Designing an antibody Fv against uroporphyrin-III C-methyltransferase

Target, uroporphyrin-III C-methyltransferase from Alphaproteobacteria: MAKQFDIDIARVHDEASDTDRTRLLVDRIWPRGIPKADLGHDDWIKDIAPTTELRKWFDHDPDKWREFRNRYLQELADNTDAVDRCLAWCRAGPVTLLFAAKDRDHNQAVVLRDYLKQRLKGSKS

Starting Fv, numbered sequentially along each chain: VH: QVQLVQSGAEVKKPGSSVKVSCKASGYNFTAYFMHWVRQAPGQGLEWMGWIIIGFGKTQYNEKFKGRVTITADKSTSTAYMELSSLRSEDTAVYYCARLAQDSSYWGQGTTVTVSS VL: DIQMTQSPSSLSASVGDRVTITCKASQNINNHLAWYQQKPGKAPKSLISSTSIRESGVPSRFSGSGSGTDFTLTISSLQPEDFATYFCQQGRRPPITFGQGTKVEIK

Predicted structure:
Amino acid sequence: MAKQFDIDIARVHDEASDTDRTRLLVDRIWPRGIPKADLGHDDWIKDIAPTTELRKWFDHDPDKWREFRNRYLQELADNTDAVDRCLAWCRAGPVTLLFAAKDRDHNQAVVLRDYLKQRLKGSKS
Amino acid sequence: QVQLVQSGAEVKKPGSSVKVSCKASGYNFTAYFMHWVRQAPGQGLEWMGWIIIGFGKTQYNEKFKGRVTITADKSTSTAYMELSSLRSEDTAVYYCARLAQDSSYWGQGTTVTVSS
Amino acid sequence: DIQMTQSPSSLSASVGDRVTITCKASQNINNHLAWYQQKPGKAPKSLISSTSIRESGVPSRFSGSGSGTDFTLTISSLQPEDFATYFCQQGRRPPITFGQGTKVEIK
Repeated sequence: MAKQFDIDIARVHDEASDTDRTRLLVDRIWPRGIPKADLGHDDWIKDIAPTTELRKWFDHDPDKWREFRNRYLQELADNTDAVDRCLAWCRAGPVTLLFAAKDRDHNQAVVLRDYLKQRLKGSKS
Repeated sequence: QVQLVQSGAEVKKPGSSVKVSCKASGYNFTAYFMHWVRQAPGQGLEWMGWIIIGFGKTQYNEKFKGRVTITADKSTSTAYMELSSLRSEDTAVYYCARLAQDSSYWGQGTTVTVSS
Repeated sequence: DIQMTQSPSSLSASVGDRVTITCKASQNINNHLAWYQQKPGKAPKSLISSTSIRESGVPSRFSGSGSGTDFTLTISSLQPEDFATYFCQQGRRPPITFGQGTKVEIK
């Protein structure tokens, strides 16, 4: 039976109800108003986040969601180093991807979670 | 297939250092942690630390902090563990291991004997 | 730190016996429990990952179960090649810790 990897997402302001999860910040810019000592993250993988150009083009506009998702998936496919870093964490234990965006349904962490899960499905060793 | 091949046995004097290598093959080296675990004669397994290969971030067992350095060379797919200020109680078999929640693979072990 | 305690420390059994080894974690480790087999002079060999996922090539007589803090390795019908020491390992958080081992000996 294939292993199902446990990856979820949460906003940086959400209460951490399960302290046994690896917490990965996946924003390019550090969230405003949160000291680094207070986030409780295990890693800040800023290079996994969408490029500045893509993030600014998207500008949190839900009407652009499908195109944003397609472009970000293309960026991830070309971003071996950052993706491998995320995969290593996911293989080590359960992961929460942290994001700052207010829109919980249309942000990079949604896309990244699905991408990482798909990459891990074909990965047995 | 996944293989972890370690360097050969070492005999060391107290106060010296040892550096053990672990060459990985058969998988994407940079997408995994590498762990180091030792086993003293007749004893159980003792975790020494890990490295995130693609990133270089390490974490060490507090017992060894200050004496253990774990590194990796991505170009040769090789991880290293260096233990300094050796003591007789550091005599053990040292293993590299790819410990992941879906599978785990172990090197063949490297015997380090510390004697005066 | 999460301590892993195995029971029993050793056992004697005959070929064909059902063998049960338990492992208790001092804290909740969800399903992040692995089992290893080690024969004298050899590296540990992975048997079970994530509590119940059998590694490739591991015979079906080996099974794992449990969750949270209480875990079990079962060998349904012991074979001559199964006489070894068995270790559990938690992988939920550092320091990664192992049980003290259970030596399975021939009766």

All structures and substitution effects here come from computational prediction, not measurement.

Round 1. Is the heavy-chain A31S + light-chain H32Y variant predicted to lose affinity for the target? Prediction: No, it gains affinity and becomes the baseline. Heavy-chain Ser31 keeps alanine's contacts with target Asp84, Leu87 and Arg91, adding a hydroxyl hydrogen bond to Arg91 and a backbone one to Ala88 on the same helix. Light-chain Tyr32 rests against target Pro94, as histidine did. The added bonds may help, but neither substitution is tested alone.

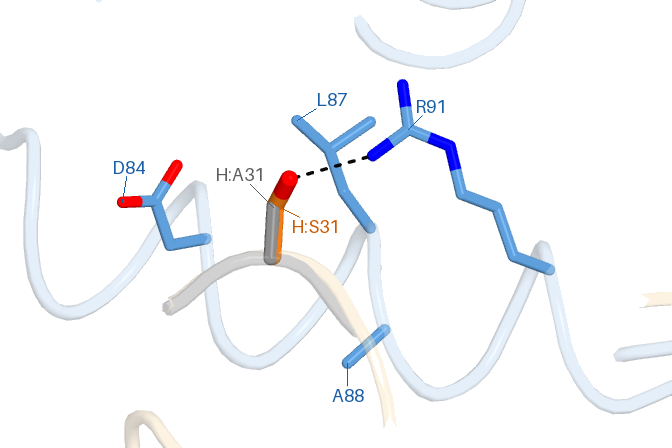
Heavy-chain A31S, with the old side chain gray, the new one orange, and target Asp84, Leu87, Ala88 and Arg91 blue. Dashes in these pictures mark polar contacts in a single prediction; only those that persist from model to model count as bonds in the text.

Round 2. Is heavy-chain A100S + light-chain P95R expected to weaken or strengthen association with the target? Prediction: It strengthens it, and both substitutions are carried forward. Heavy-chain residue 100, in CDR-H3, lies against target Arg91 either way, and light-chain residue 95 has no lasting contact in either form. The benefit may be indirect: heavy-chain Lys57 shifts from target Asp42 to Trp89, while hydrogen bonds now link heavy-chain Asp102 to target Lys3 and light-chain Tyr32 to target Asp6.

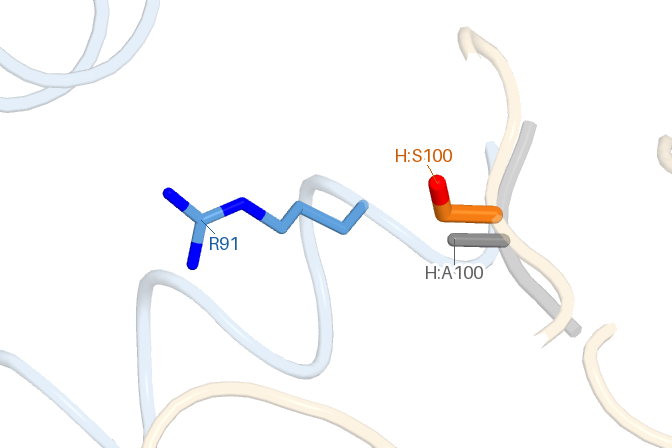
Heavy-chain A100S beside target Arg91.

Round 3. In brief, what is the expected effect of heavy-chain Q101E + S103P on binding? Prediction: Binding diminishes, so the baseline stays. Heavy-chain Glu101 forms a salt bridge with target Lys3 but lacks the amide that let glutamine donate a hydrogen bond to the target's Cys90 backbone. Heavy-chain Pro103 loses serine's faint contact with target Lys3, and neighboring heavy-chain Asp102 loses contacts with target Lys3 and Phe5. Proline's rigidity may be distorting CDR-H3.

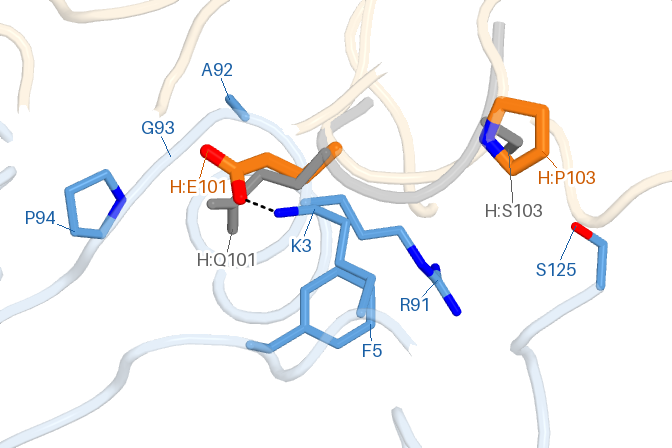
Heavy-chain Q101E + S103P near target Lys3, Phe5, Arg91 and Gly93.

Round 4. How does predicted affinity change with heavy-chain S31N + F33W? Prediction: It falls sharply, and the pair is dropped. In the baseline, heavy-chain Ser31 sits close against the target helix, and heavy-chain Phe33 covers target Ala88, Trp89 and Ala92. Both replacements are larger and may crowd this surface, but the variant cannot be placed reliably, so its contacts are unknown.

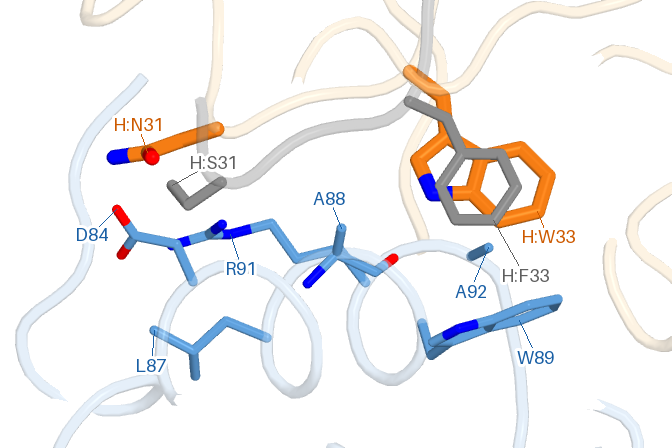
Heavy-chain S31N + F33W with target Asp84, Ala88, Trp89, Arg91 and Ala92.

Round 5. Can heavy-chain F33L + F55Y be regarded as beneficial for predicted engagement of the target? Prediction: No, it is inconsequential, and the baseline stands. Heavy-chain Leu33 still covers target Ala88 and Ala92 but no longer reaches Trp89. In CDR-H2, heavy-chain Tyr55 keeps phenylalanine's packing against target Arg85 and adds a hydrogen bond to it. These differences may be minor or may cancel.

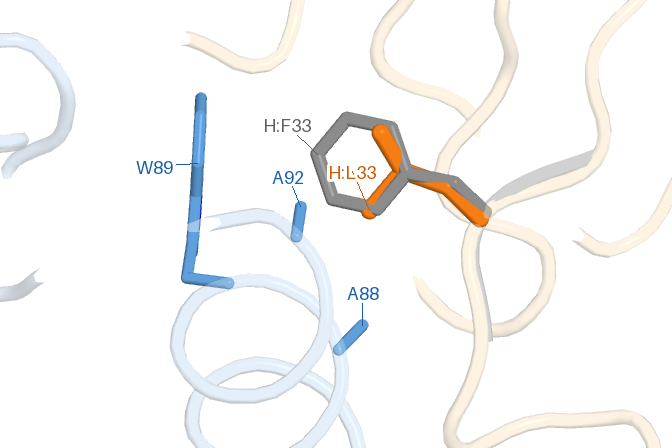
Heavy-chain F33L facing target Ala88, Trp89 and Ala92.

Round 6. Does the heavy-chain Q101Y + light-chain R93E variant lose predicted affinity? Prediction: Yes, affinity is lost, and neither substitution is kept. Heavy-chain Tyr101 trades glutamine's contacts with target Cys90 and Gly93 for Lys3, Gln4 and Phe5. Light-chain Arg93 forms a salt bridge with target Asp42 and a hydrogen bond to the Thr19 backbone; glutamate forfeits both and puts negative charge beside target Asp20. Repulsion from this acidic patch plausibly contributes.

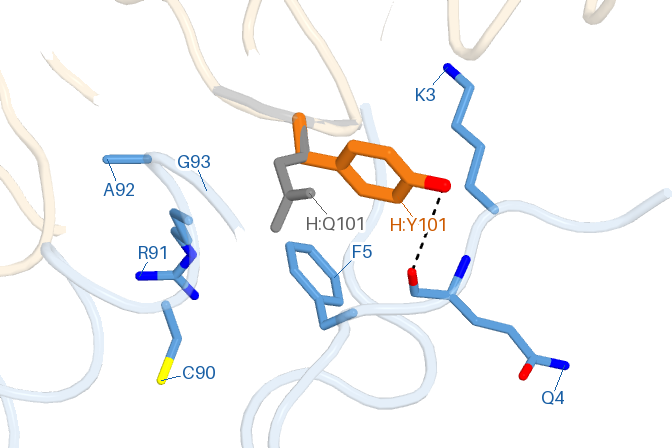
Heavy-chain Q101Y among target Lys3, Gln4, Phe5, Cys90 and Gly93.

Round 7. Does heavy-chain T30L + Y32E weaken or strengthen the modelled association? Prediction: It weakens it greatly, leaving the baseline unchanged. Heavy-chain Leu30 cannot make threonine's hydrogen bond to target Asp84 and only grazes it. Heavy-chain Glu32 replaces aromatic packing against target Arg91 with a salt bridge, while the positive heavy-chain Arg98 ends up near that same arginine. The new charge pair apparently cannot offset the other changes.

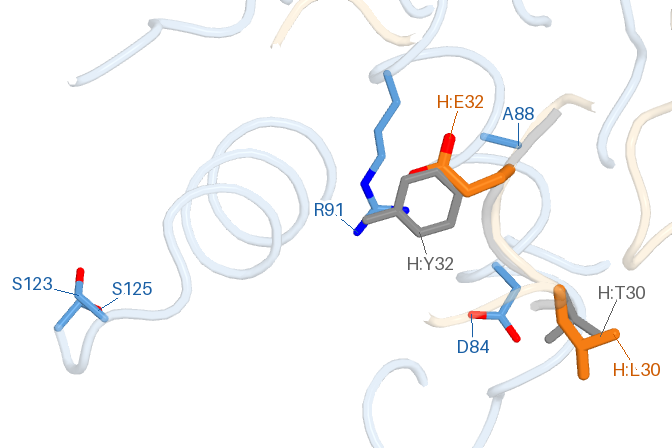
Heavy-chain T30L + Y32E near target Asp84, Ala88 and Arg91.

Round 8. What effect on binding is expected from heavy-chain Q101G + light-chain Y32N? Prediction: Binding diminishes, and the pair is set aside. Heavy-chain Gly101 retains the backbone hydrogen bond with target Arg91 but loses glutamine's contacts with Cys90 and Gly93. Light-chain Asn32 bonds to target Asp20, giving up tyrosine's bond to Asp6 and its packing against Pro94. Both smaller residues probably leave the interface less well filled.

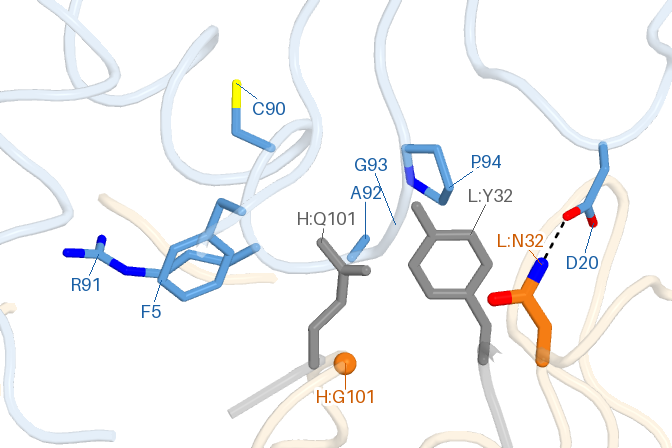
Heavy-chain Q101G + light-chain Y32N with target Asp20, Cys90, Arg91, Gly93 and Pro94.

Round 9. What happens to predicted affinity with heavy-chain R98S + D102N? Prediction: It falls, so the baseline is retained. Heavy-chain Ser98 loses arginine's hydrogen bond to target Ser125. Heavy-chain Asn102 only brushes target Lys3 and Phe5, where aspartate sat against both. The salt bridge from light-chain Glu55 to target Lys3 also disappears, suggesting a looser hold on the target's N-terminal segment, though either substitution could be responsible.

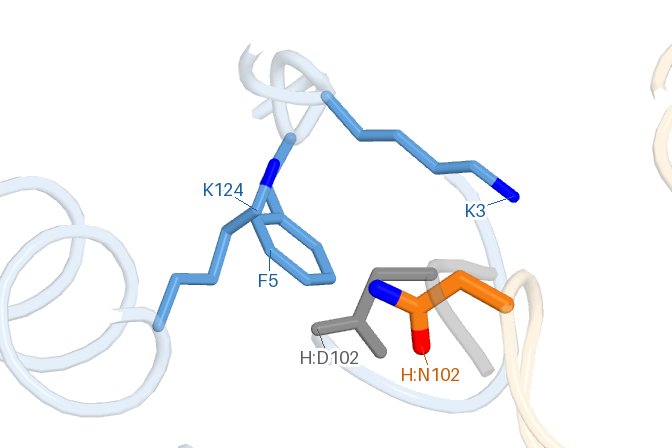
Heavy-chain D102N near target Lys3, Phe5 and Lys124.

Round 10. Can heavy-chain F33Y + F55V be expected to benefit engagement of the target? Prediction: No, it is highly detrimental and is discarded. Heavy-chain Tyr33 still meets target Ala88, Trp89 and Ala92, and heavy-chain Val55 still meets target Arg85, so these contacts do not explain the drop. A hydroxyl may be poorly suited to the nonpolar patch, or valine may cover the arginine less well than a ring.

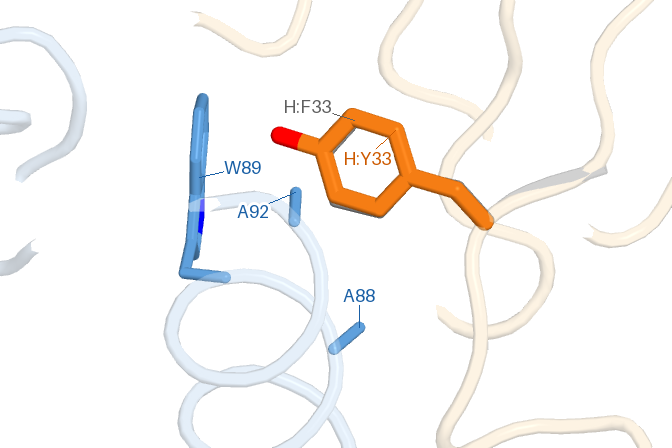
Heavy-chain F33Y facing target Ala88, Trp89 and Ala92.

Round 11. Is the heavy-chain T30D + F33V variant predicted to lose affinity? Prediction: Yes, a great deal, and the baseline stays. Heavy-chain Asp30 replaces a hydrogen bond to target Asp84 with a close approach of like charges. Heavy-chain Val33 reaches only target Ala88, losing Trp89 and Ala92. Repulsion and reduced hydrophobic coverage are both plausible causes.

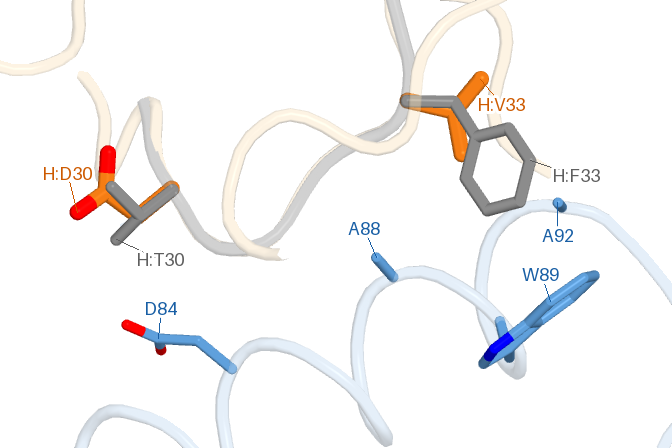
Heavy-chain T30D + F33V beside target Asp84, Ala88, Trp89 and Ala92.

Round 12. Does light-chain G91N + R92L weaken or strengthen the predicted association? Prediction: It strengthens it, and this CDR-L3 pair joins the baseline. Light-chain Leu92 gives up arginine's salt bridge with target Asp18 but lies against Thr19 as well as Asp20 and Pro94. Light-chain Asn91, like glycine, makes only glancing contacts. Nearby, light-chain Arg93 gains a hydrogen bond to target Thr22, and heavy-chain Gln101 gains one to the target's Gly93 backbone. A closer fit to these target loops may outweigh the lost salt bridge.

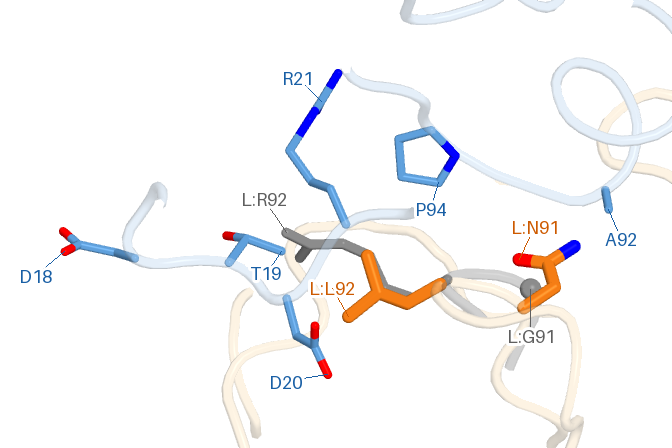
Light-chain G91N + R92L among target Asp18, Thr19, Asp20, Ala92 and Pro94.

Round 13. Briefly, how is heavy-chain I52L + Q101E expected to affect binding? Prediction: It has essentially no effect and is not adopted. Heavy-chain Leu52 meets target Trp89 as isoleucine did. Heavy-chain Glu101 loses the hydrogen bonds to the target's Cys90 and Gly93 backbone but stays against Phe5 and Gly93 and reaches Lys3. This tolerance hints that proline contributed to the loss in round 3, although the baselines differ.

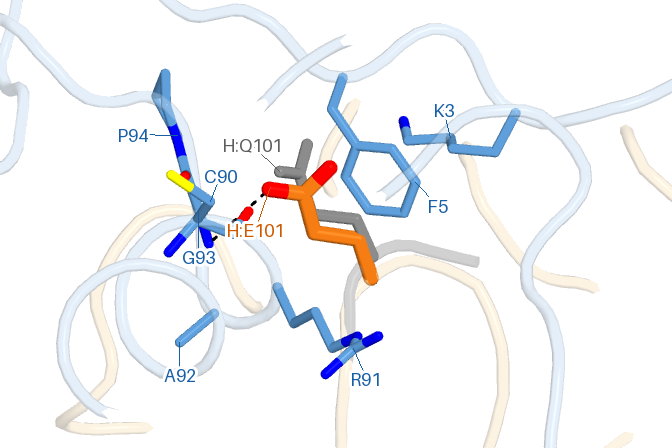
Heavy-chain Q101E with target Lys3, Phe5, Cys90, Arg91 and Gly93.

Round 14. How does predicted affinity respond to heavy-chain T30N + F33L? Prediction: It holds steady, and the baseline is unchanged. Heavy-chain Asn30 only skims target Asp84, and heavy-chain Leu33 again keeps target Ala88 and Ala92 while losing Trp89. Threonine's hydrogen bond thus appears dispensable, so its loss alone is unlikely to explain rounds 7 and 11.

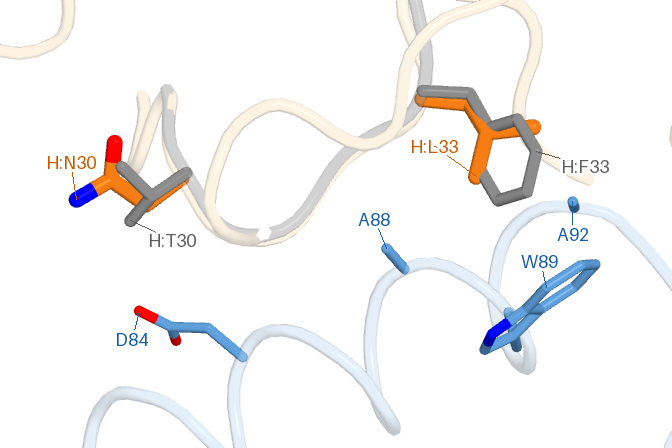
Heavy-chain T30N + F33L beside target Asp84, Ala88, Trp89 and Ala92.

Round 15. Can heavy-chain F33L + light-chain I53D be considered beneficial for modelled engagement? Prediction: No, it makes little difference and is not kept. Heavy-chain Leu33 covers target Ala88 and Ala92 without reaching Trp89. In CDR-L2, light-chain Asp53 loses isoleucine's packing against target Lys3 and forms no lasting contact in its place. An acid placed near a lysine does not guarantee a salt bridge.

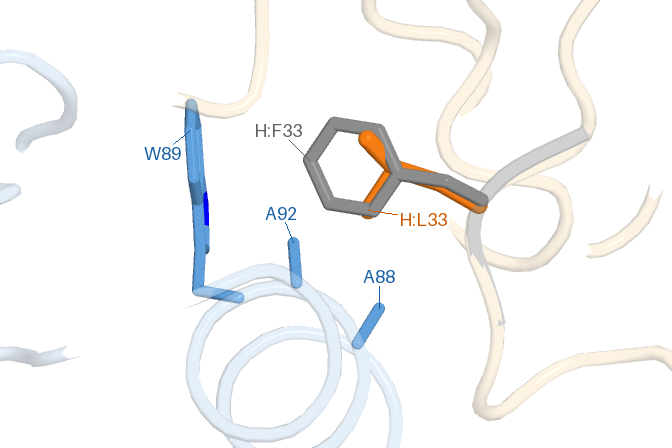
Heavy-chain F33L with target Ala88, Trp89 and Ala92.

Round 16. Does the heavy-chain S31A + F33L variant lose predicted affinity? Prediction: No, affinity is preserved, and the baseline stands. Heavy-chain Ala31 loses the hydroxyl bond to target Arg91 and the contact with Leu87 but keeps its backbone bonds to Ala88 and Arg91. Heavy-chain Leu33 again gives up only target Trp89. Small size may matter more than the hydroxyl at heavy-chain position 31, which suggests, without proving, a role for light-chain H32Y in round 1.

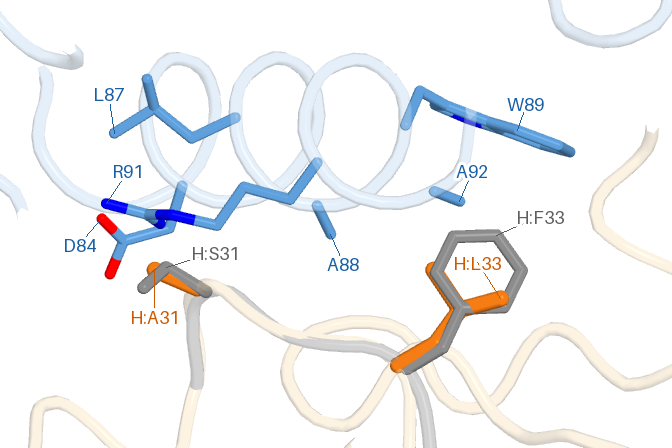
Heavy-chain S31A + F33L along target Asp84, Leu87, Ala88, Trp89, Arg91 and Ala92.

Round 17. Is heavy-chain D102N + light-chain S49I expected to weaken or strengthen association? Prediction: It does neither, so the baseline stays. Heavy-chain Asn102 rests against target Lys3 but loses aspartate's backbone bond to it and the contact with target Phe5. In the framework, light-chain Ile49 loses serine's marginal contact with target Lys3, while light-chain Ser50 gains a hydrogen bond to that lysine. This may compensate, or heavy-chain R98S may have been the costlier substitution in round 9.

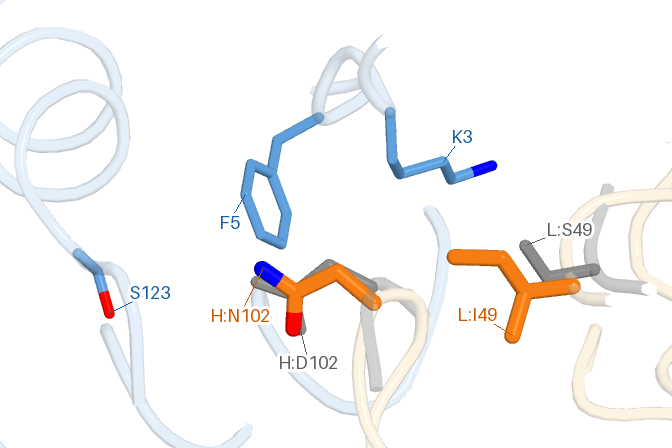
Heavy-chain D102N + light-chain S49I near target Lys3, Phe5 and Ser123.

The best design is the baseline from round 12, combining heavy-chain A31S + A100S with light-chain H32Y + G91N + R92L + P95R. It is predicted to bind far better than the starting Fv, and its interface is modelled with confidence.

Final Fv: VH: QVQLVQSGAEVKKPGSSVKVSCKASGYNFTSYFMHWVRQAPGQGLEWMGWIIIGFGKTQYNEKFKGRVTITADKSTSTAYMELSSLRSEDTAVYYCARLSQDSSYWGQGTTVTVSS VL: DIQMTQSPSSLSASVGDRVTITCKASQNINNYLAWYQQKPGKAPKSLISSTSIRESGVPSRFSGSGSGTDFTLTISSLQPEDFATYFCQQNLRPRITFGQGTKVEIK

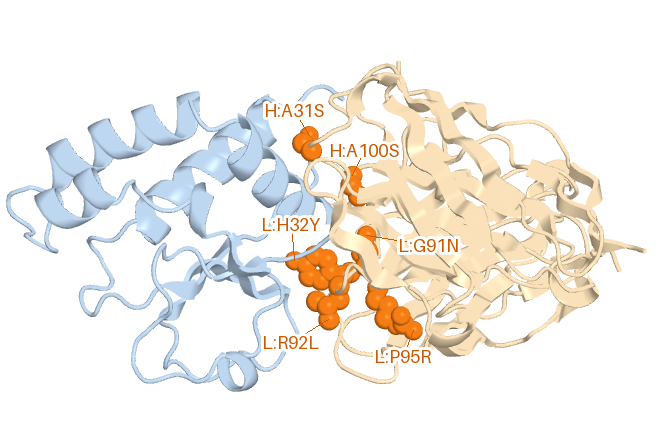
The whole final complex, with the target pale blue, the binder pale orange and side chains that differ from the start as orange spheres.

Along the target helix from Asp84 to Ala92, the predictions favor a close-fitting heavy-chain surface: neutral, polar threonine or asparagine at 30, small serine or alanine at 31, tyrosine at 32 against target Arg91, and phenylalanine or leucine at 33 spanning target Ala88 and Ala92. Isoleucine or leucine at heavy-chain 52 suits target Trp89, and an aromatic ring at heavy-chain 55 suits target Arg85.

At the target's loops, they favor heavy-chain Gln101 against target Gly93, with glutamate tolerated in one setting, and light-chain Tyr32 between target Asp6 and Pro94. Light-chain Leu92, introduced with Asn91, fits against target Thr19 and Asp20, while light-chain Arg93 offers positive charge to target Asp42.

Because every round pairs substitutions, the warnings are inferences. The predictions argue against acids at heavy-chain 30 and 32 or light-chain 93, leucine at heavy-chain 30, extra bulk at heavy-chain 31 and 33, valine at heavy-chain 33 or 55, and asparagine at light-chain 32. In the heavy-chain CDR-H3 loop, they favor keeping Arg98 and avoiding glycine or tyrosine at 101 and proline at 103.